The target was a bacterial DUF721 domain-containing protein. Its binding site was almost entirely helical, with exposed hydrophobic side chains lying among glutamates and lysines.

Target sequence: MAAMPASPEKHIGDAIFKLFKALGMKERFEENMALFYWDSTVGKEIARHTEPMKVNQGILFVKVDNDAWRNELTFLKHEIIQKLNEKLGKKTIEEIKFY

Starting antibody Fv: VH: QVQLVQSGAEVKKPGASVKVSCKAFGYTFTKHAMHWVRQAPGQGLEWVGWIAPQYGTTNYAQKFQGRVTMTRDTSISTAYMELSRLRSDDTAVYYCARISSSRYAFDIWGQGTMVTVSS VL: DIQMTQSPSSVSASVGDRVTIACRASESVITSLNWYQQRPGKAPQLLIYAASNLQSGVPSRFSGSGSGTDFTLTINSLQPEDFATYYCQQSSSFTYTFGGGTKLEIK

Computed backbone of the complex, before any changes:
């Protein structure tokens, strides 16, 4: 059974985005959307072991529940950044810190 | 020359387990996740899961969670897939496949291992 | 897991024909979509990655297009070696599910 698209969320997001753009805060809005997209970007298994906490100045902070996954995700970091930025529509996330 | 060489065909009874091996040649084994894909006779390809050889992390398709175990021995560049509690609908050719780190696609495939489950 | 639906399940065509094969994802995979060719009795081989990029050594008569949920593989001017089964596969979210396949047969 196919998942419903997030069309209503897109309309609300567009209005909030226009407000942020008008206030010169566009980049902060896009950074916080990275937290929203984390689960869909990395999938169920990785999401089960991770928790995106915050974004600060292009750095996404993600808590990881064990050392093997922390090391593996650090190895996969650049692919994750690429996939996140594709969903965001621009190069918003520059770095991920796994702790 | 980059290649993956798999262990030979297996015949098993229902309820048993099977362990298929996949030895990598011609590339740095720990730099690429190893995937397993199966194909029942006359049917399509079905992704089983992957193992990342460096740290041993695994990701299994939901259908196989609890019955499949993927492991590796980095000293001999070999990945393993073990499937337990076999049933007749597990009869298939099992492929290992290397994922490209830049293209995220299976660019090198093993020759396949036929596993037959019959009573 | 993201479900992949291929259509048609089989197609009959002649050498020289143009064939299109469709693939639909249950949710957006953006451009994380690959195509594989499998000849009878052989392992699959990568044909197209990231929706539209030809793998090294793949003839230019193959092309891929699409983004999001709807994708197409096109084979222009079929050759005898193109009669095979074709699979799409999503590579989004570190899971790698396949479509059901499309068997291309000689008419």
């Amino acid at each position: 059974m196919a998942a419903m698209p997030a069309s209503p969320e897109k309309h609300i997001g567009d209005a909030i985005f226009k407000l942020f753009k008008a206030l010169g805060m566009k980049e902060r809005f896009e950074e916080n959307m990275a937290l929203f997209y984390w689960d869909s970007t990395v999938g169920k298994e990785i999401a089960r072991h991770t928790e995106p906490m915050k974004v600060n100045q292009g750095i996404l902070f993600v808590k990881v529940d064990n050392d093997a996954w922390r090391n593996e995700l650090t190895f996969l970091k650049h692919e994750i950044i690429q996939k996140l930025n594709e969903k965001l529509g621009k190069k918003t996330i520059e770095e991920i810190k796994f702790y | 020359q980059v290649q993956l060489v798999q262990s030979g065909a297996e015949v098993k009874k229902p309820g048993a387990s099977v362990k298929v091996s996949c030895k990598a040649f011609g590339y740095t084994f720990t730099k690429h996740a190893m995937h397993w894909v199966r194909q029942a006779p006359g049917q399509g390809l079905e992704w089983v899961g992957w193992i990342a050889p460096q740290y041993g992390t695994t990701n299994y398709a939901q259908k196989f969670q609890g019955r499949v175990t993927m492991t590796r021995d980095t000293s001999i560049s070999t990945a393993y897939m073990e499937l337990s509690r076999l049933r007749s609908d597990d009869t298939a050719v099992y492929y290992c496949a290397r994922i490209s780190s830049s293209r995220y696609a299976f660019d090198i495939w093993g020759q396949g291992t036929m596993v037959t489950v019959s009573s | 897991d993201i479900q992949m639906t291929q259509s048609p399940s089989s197609v009959s065509a002649s050498v020289g024909d143009r064939v299109t094969i469709a693939c639909r994802a249950s949710e957006s995979v953006i451009t994380s979509l690959n195509w594989y060719q499998q000849r009878p009795g052989k392992a699959p081989q990568l044909l197209i990655y990231a929706a539209s990029n030809l793998q090294s050594g793949v003839p230019s008569r193959f092309s891929g297009s699409g983004s999001g949920t709807d994708f197409t593989l096109t084979i222009n001017s079929l050759q005898p070696e193109d009669f095979a089964t074709y699979y799409c596969q999503q590579s989004s979210s570190f899971t790698y599910t396949f479509g059901g396949g499309t068997k291309l047969e000689i008419k």

All structures here were modeled, and every effect on binding is a prediction rather than a measurement. Each round compared one mutation with the current lead, initially the starting Fv. Residues are numbered sequentially along each chain, not by an antibody scheme.

In round 1, light-chain F94H was expected to give a weaker binder. In CDR-L3, F94 lay against target V42, I46, L76, E79, I80 and K83, whereas the histidine variant could not be placed reliably. A smaller, more polar ring probably suited this largely hydrophobic patch less well.

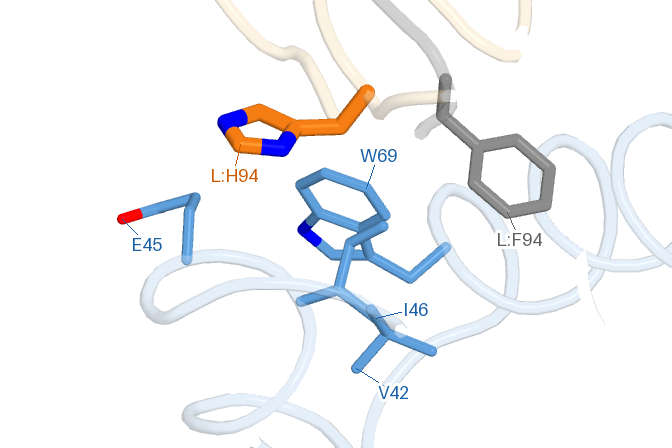
Light-chain F94H with the old binder laid onto the new pose, showing the old side chain in gray, the new in orange, and target V42, E45, I46 and W69 in blue. Each close-up shows one of several predicted models, with close polar atoms joined by dashes; the description keeps to bonds found in a majority of the models.

Light-chain S91A, in round 2, left predicted binding about the same and was not kept. Both residues at this CDR-L3 position hydrogen-bonded to target K83 through the backbone, which may explain why the hydroxyl was dispensable.

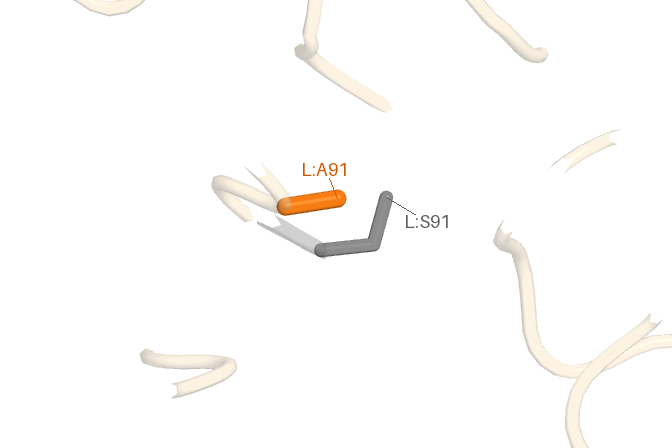
Light-chain S91A, with no target residue near enough to be drawn.

Round 3 tested heavy-chain T57I, which was expected to bind more weakly. The CDR-H2 threonine rested on target A68, W69 and E72, and with isoleucine the binding mode became uncertain. Trading a hydroxyl for extra hydrocarbon may have been unfavorable beside the charged glutamate.

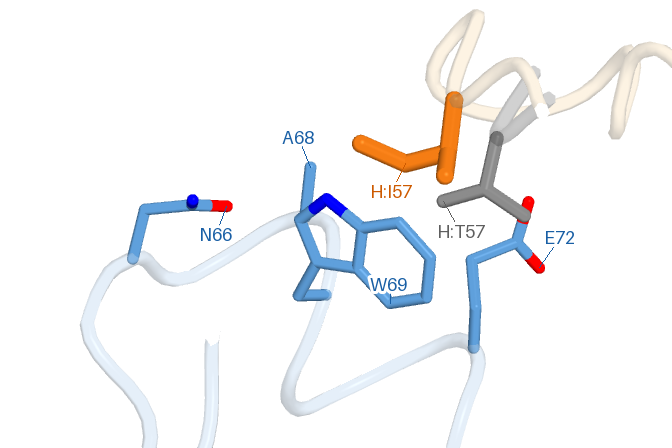
Heavy-chain T57I with target N66, A68, W69 and E72.

Light-chain S93I gave an expected weaker binder in round 4. This CDR-L3 serine only brushed target S40, T41, V42 and G43, and no dependable complex emerged with isoleucine. There may have been too little room for a branched side chain along this stretch.

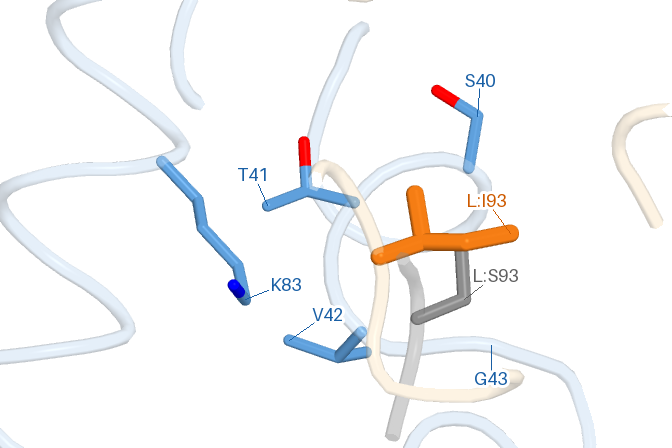
Light-chain S93I with target S40, T41, V42, G43 and K83.

With heavy-chain N59H in round 5, the Fv was expected to be a weaker binder. N59 in CDR-H2 sat against target E45. The histidine variant's pose was uncertain, so a poor fit of the bulkier ring was only a possible explanation.

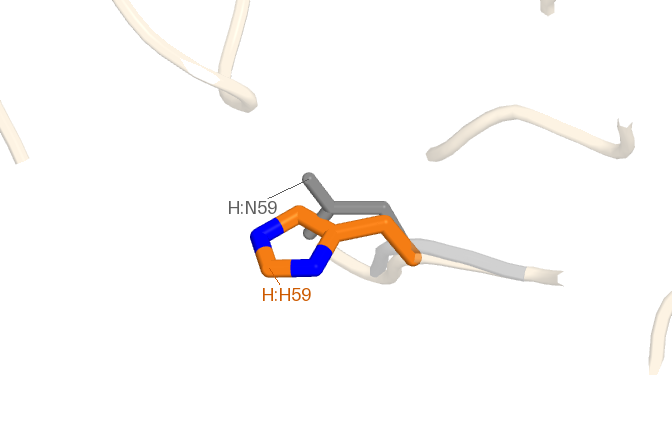
Heavy-chain N59H with the old binder laid onto the new pose and no target residue close enough to show.

Round 6 introduced heavy-chain Y55H, and predicted binding weakened. The CDR-H2 tyrosine covered target N71 and E72, while histidine left the complex poorly defined. Its smaller ring may have covered this helical surface less effectively.

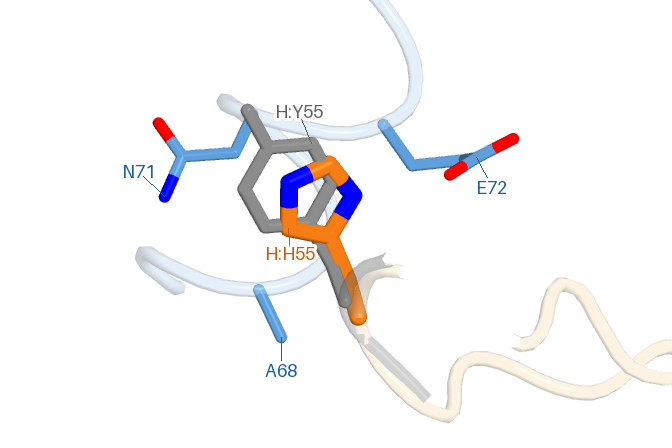
Heavy-chain Y55H with target A68, N71 and E72.

Light-chain F94Y, in round 7, was expected to be a weaker binder. Tyrosine preserved the aromatic ring, yet gave no reliable pose. As with histidine, the likely difficulty was bringing a polar group into the patch around target V42, I46, L76 and I80.

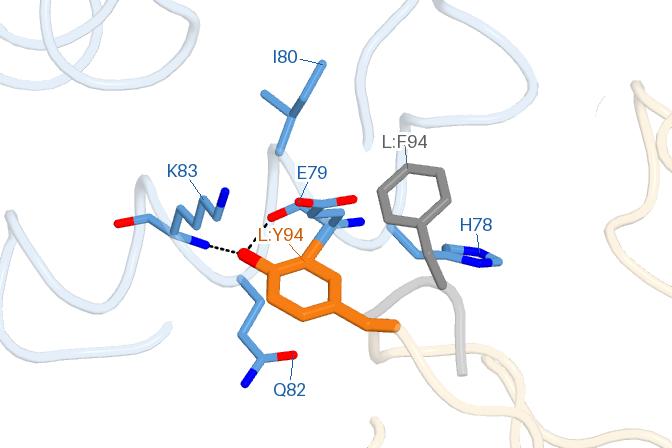
Light-chain F94Y with target H78, E79, I80, Q82 and K83, the old binder overlaid on the new pose.

In round 8, heavy-chain T57N was expected to bind about as well as the current lead, which stayed in place. Asparagine retained the contacts with target A68, W69 and E72, although light-chain F94 lost its packing against target L76. Alongside the isoleucine result, this suggested a preference for a small polar side chain.

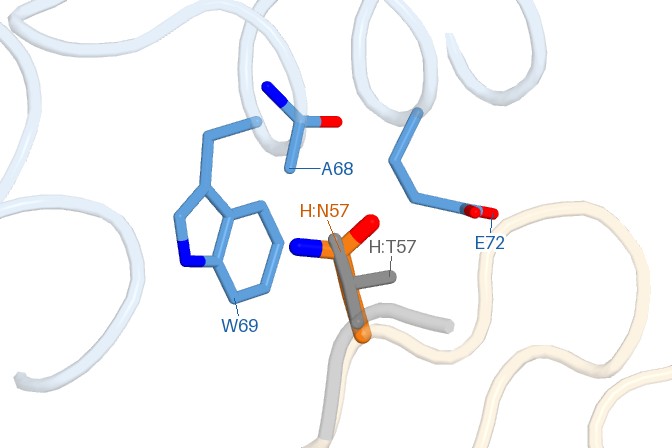
Heavy-chain T57N with target A68, W69 and E72.

Heavy-chain Y104W made little difference to expected binding in round 9 and was not adopted. The CDR-H3 tyrosine leaned on target E79. Tryptophan kept that contact, added a hydrogen bond to the same glutamate and reached target L76, but the extra contacts brought no predicted advantage.

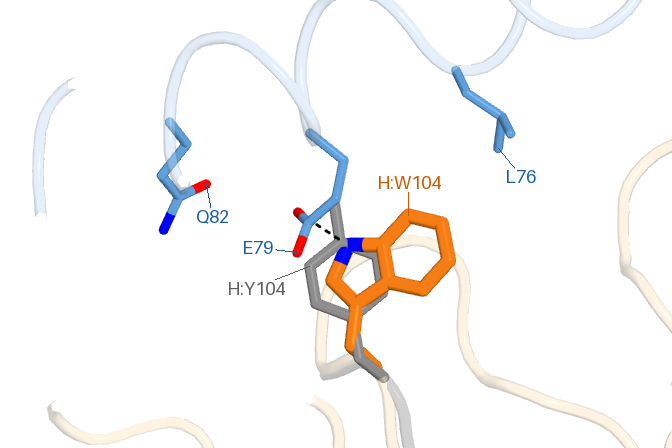
Heavy-chain Y104W with target L76, E79 and Q82.

Round 10 tested heavy-chain Y55A, an expected weaker binder. Alanine removed the ring that had lain over target N71 and E72, and the Fv could no longer be positioned with confidence. This supported the idea that the tyrosine's broad surface mattered.

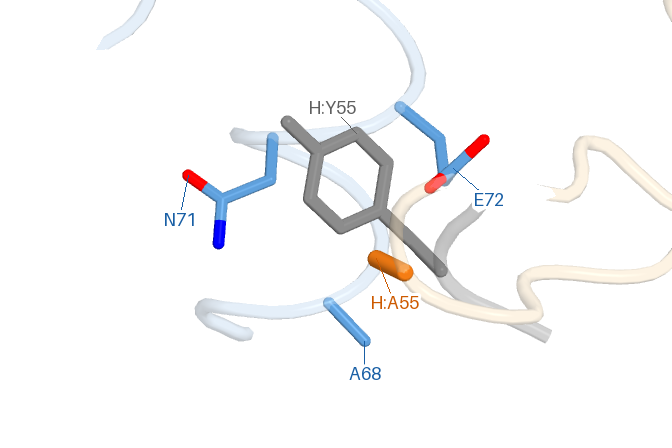
Heavy-chain Y55A with target A68, N71 and E72.

In round 11, heavy-chain A33L was expected to be a stronger binder and became the current lead. The CDR-H1 alanine had made no consistent target contact, while leucine just reached target L76, perhaps filling spare space with hydrophobic surface. Elsewhere, heavy-chain Y55 gained a backbone hydrogen bond to target E72, and light-chain Y96 a hydrogen bond to target E79, while light-chain F94 lost its packing against target L76. Some of the benefit may therefore have been indirect.

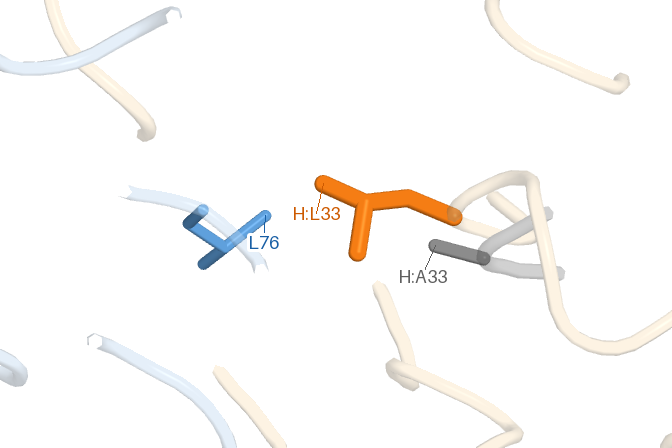
Heavy-chain A33L with target L76.

Heavy-chain Y104D, in round 12, was predicted to bind much like the current lead and was set aside. Packing against target E79 gave way to a salt bridge with target K83, and light-chain Y96 lost its hydrogen bond to target E79. The gain and losses may have canceled out.

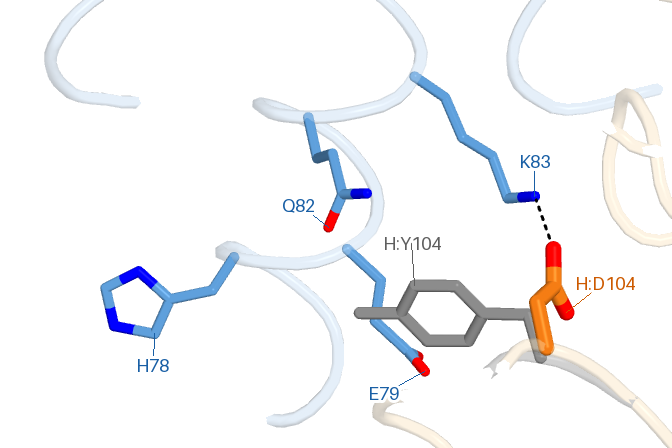
Heavy-chain Y104D with target H78, E79, Q82 and K83.

Round 13 brought heavy-chain Y55L, which was expected to be a far weaker binder. Tyrosine had supplied packing against target N71 and E72 and a backbone hydrogen bond to the latter, whereas leucine yielded no trustworthy pose. Hydrophobicity alone apparently could not replace the large, flat ring and its hydroxyl.

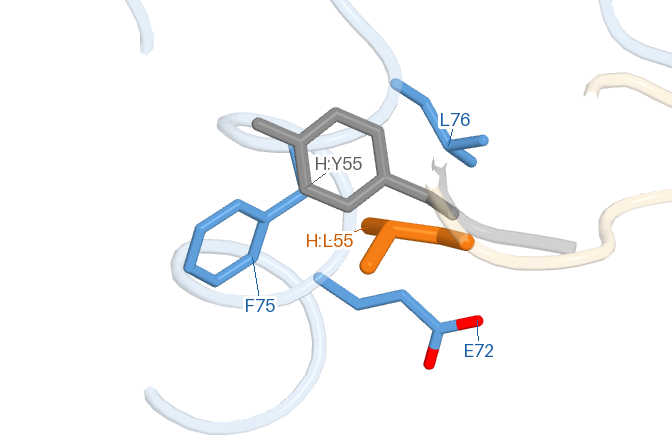
Heavy-chain Y55L with target E72, F75 and L76, the old binder overlaid on the new pose.

Light-chain I30S gave an expected stronger binder in round 14 and joined heavy-chain A33L in the current lead. The CDR-L1 isoleucine had pressed against target E86 and K87, while serine only grazed E86. A small polar residue plausibly suited this charged edge better. Light-chain F94 also regained target L76, although light-chain Y96 lost its hydrogen bond to target E79.

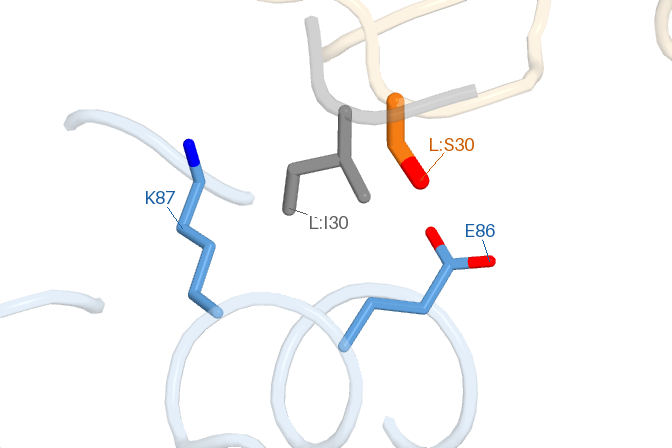
Light-chain I30S with target E86 and K87.

With heavy-chain A52G in round 15, the Fv was expected to be a far stronger binder, and the mutation was carried forward. The CDR-H2 alanine had packed against target E72. Glycine scarcely met that residue, and heavy-chain Y55 lost its backbone hydrogen bond to it, so the contacts did not explain the gain. Removing the methyl group may have eased crowding or let the loop settle differently.

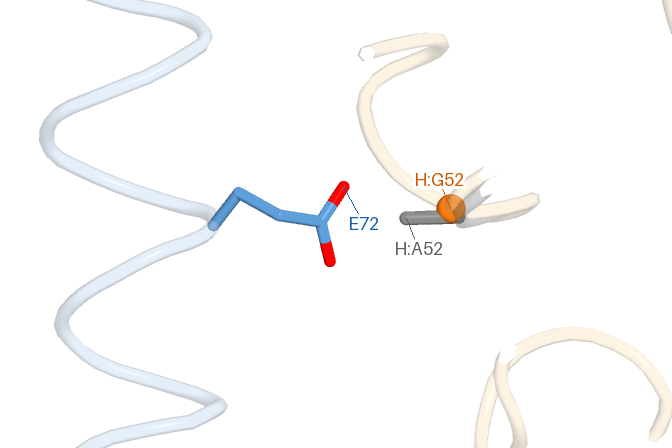
Heavy-chain A52G with target E72.

In round 16, heavy-chain Y104L was expected to bind more weakly than the current lead. Leucine still lay against target E79, and light-chain S32 gained a hydrogen bond to target E86, leaving no obvious cause among the contacts. Unlike tyrosine, tryptophan and aspartate, leucine lacks a polar group, which may have mattered in these charged surroundings.

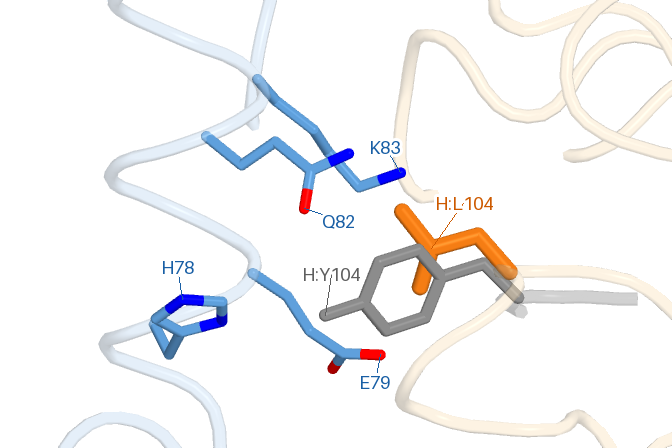
Heavy-chain Y104L with target H78, E79, Q82 and K83.

Light-chain S32T left expected binding essentially unchanged in round 17 and was not kept. Either residue at this CDR-L1 position made only glancing contact with target K83 and E86, so the added methyl group seemed to contribute little.

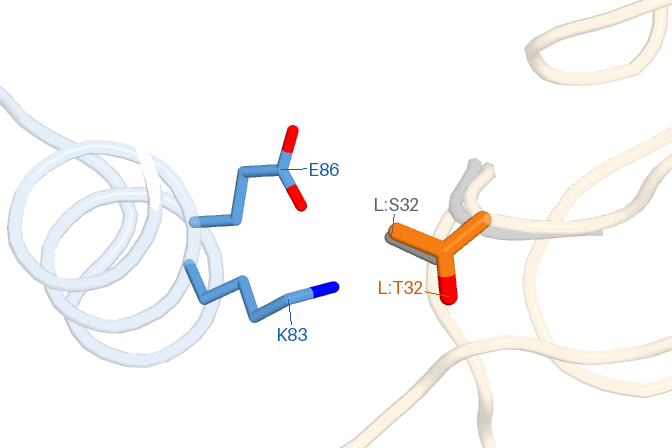
Light-chain S32T with target K83 and E86.

The best design of the series combined heavy-chain A33L and A52G with light-chain I30S. It was expected to be a far stronger binder than the starting Fv, and its interface was modeled with confidence.

Final sequence: VH: QVQLVQSGAEVKKPGASVKVSCKAFGYTFTKHLMHWVRQAPGQGLEWVGWIGPQYGTTNYAQKFQGRVTMTRDTSISTAYMELSRLRSDDTAVYYCARISSSRYAFDIWGQGTMVTVSS VL: DIQMTQSPSSVSASVGDRVTIACRASESVSTSLNWYQQRPGKAPQLLIYAASNLQSGVPSRFSGSGSGTDFTLTINSLQPEDFATYYCQQSSSFTYTFGGGTKLEIK

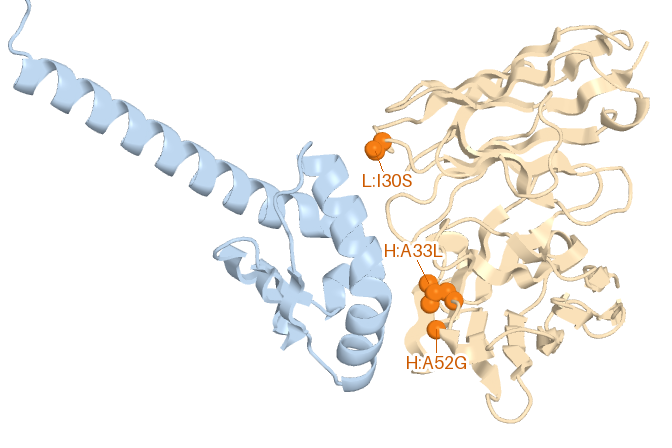
The whole final complex, with the target in pale blue, the binder in pale orange and side chains that differ from the start as orange spheres.

In the final model, light-chain F94 covered the hydrophobic patch around target V42, I46, L76 and I80, and heavy-chain L33 also packed against target L76. Heavy-chain W50, Y55, T57 and N59 together met target E45, A68, W69, N71 and E72, with the threonine hydrogen-bonded to target E72. Heavy-chain Y104 rested on target E79, and light-chain S30 on target E86. The backbones of light-chain S91 and S93 bonded to target K83 and G43, respectively.

For this target, the predictions favored phenylalanine at light-chain 94 and tyrosine at heavy-chain 55 as aromatic anchors, supported by leucine at heavy-chain 33. Around them, they favored compact residues: glycine at heavy-chain 52, threonine or asparagine at heavy-chain 57, asparagine at heavy-chain 59, and serine at light-chain 30 and 93. Heavy-chain 104 accepted varied side chains bearing a polar group. The predictions argued against polar rings at light-chain 94, smaller replacements for heavy-chain Y55, added bulk at light-chain 93 or heavy-chain 59, and large aliphatic residues facing the target's charges at heavy-chain 57, heavy-chain 104 or light-chain 30.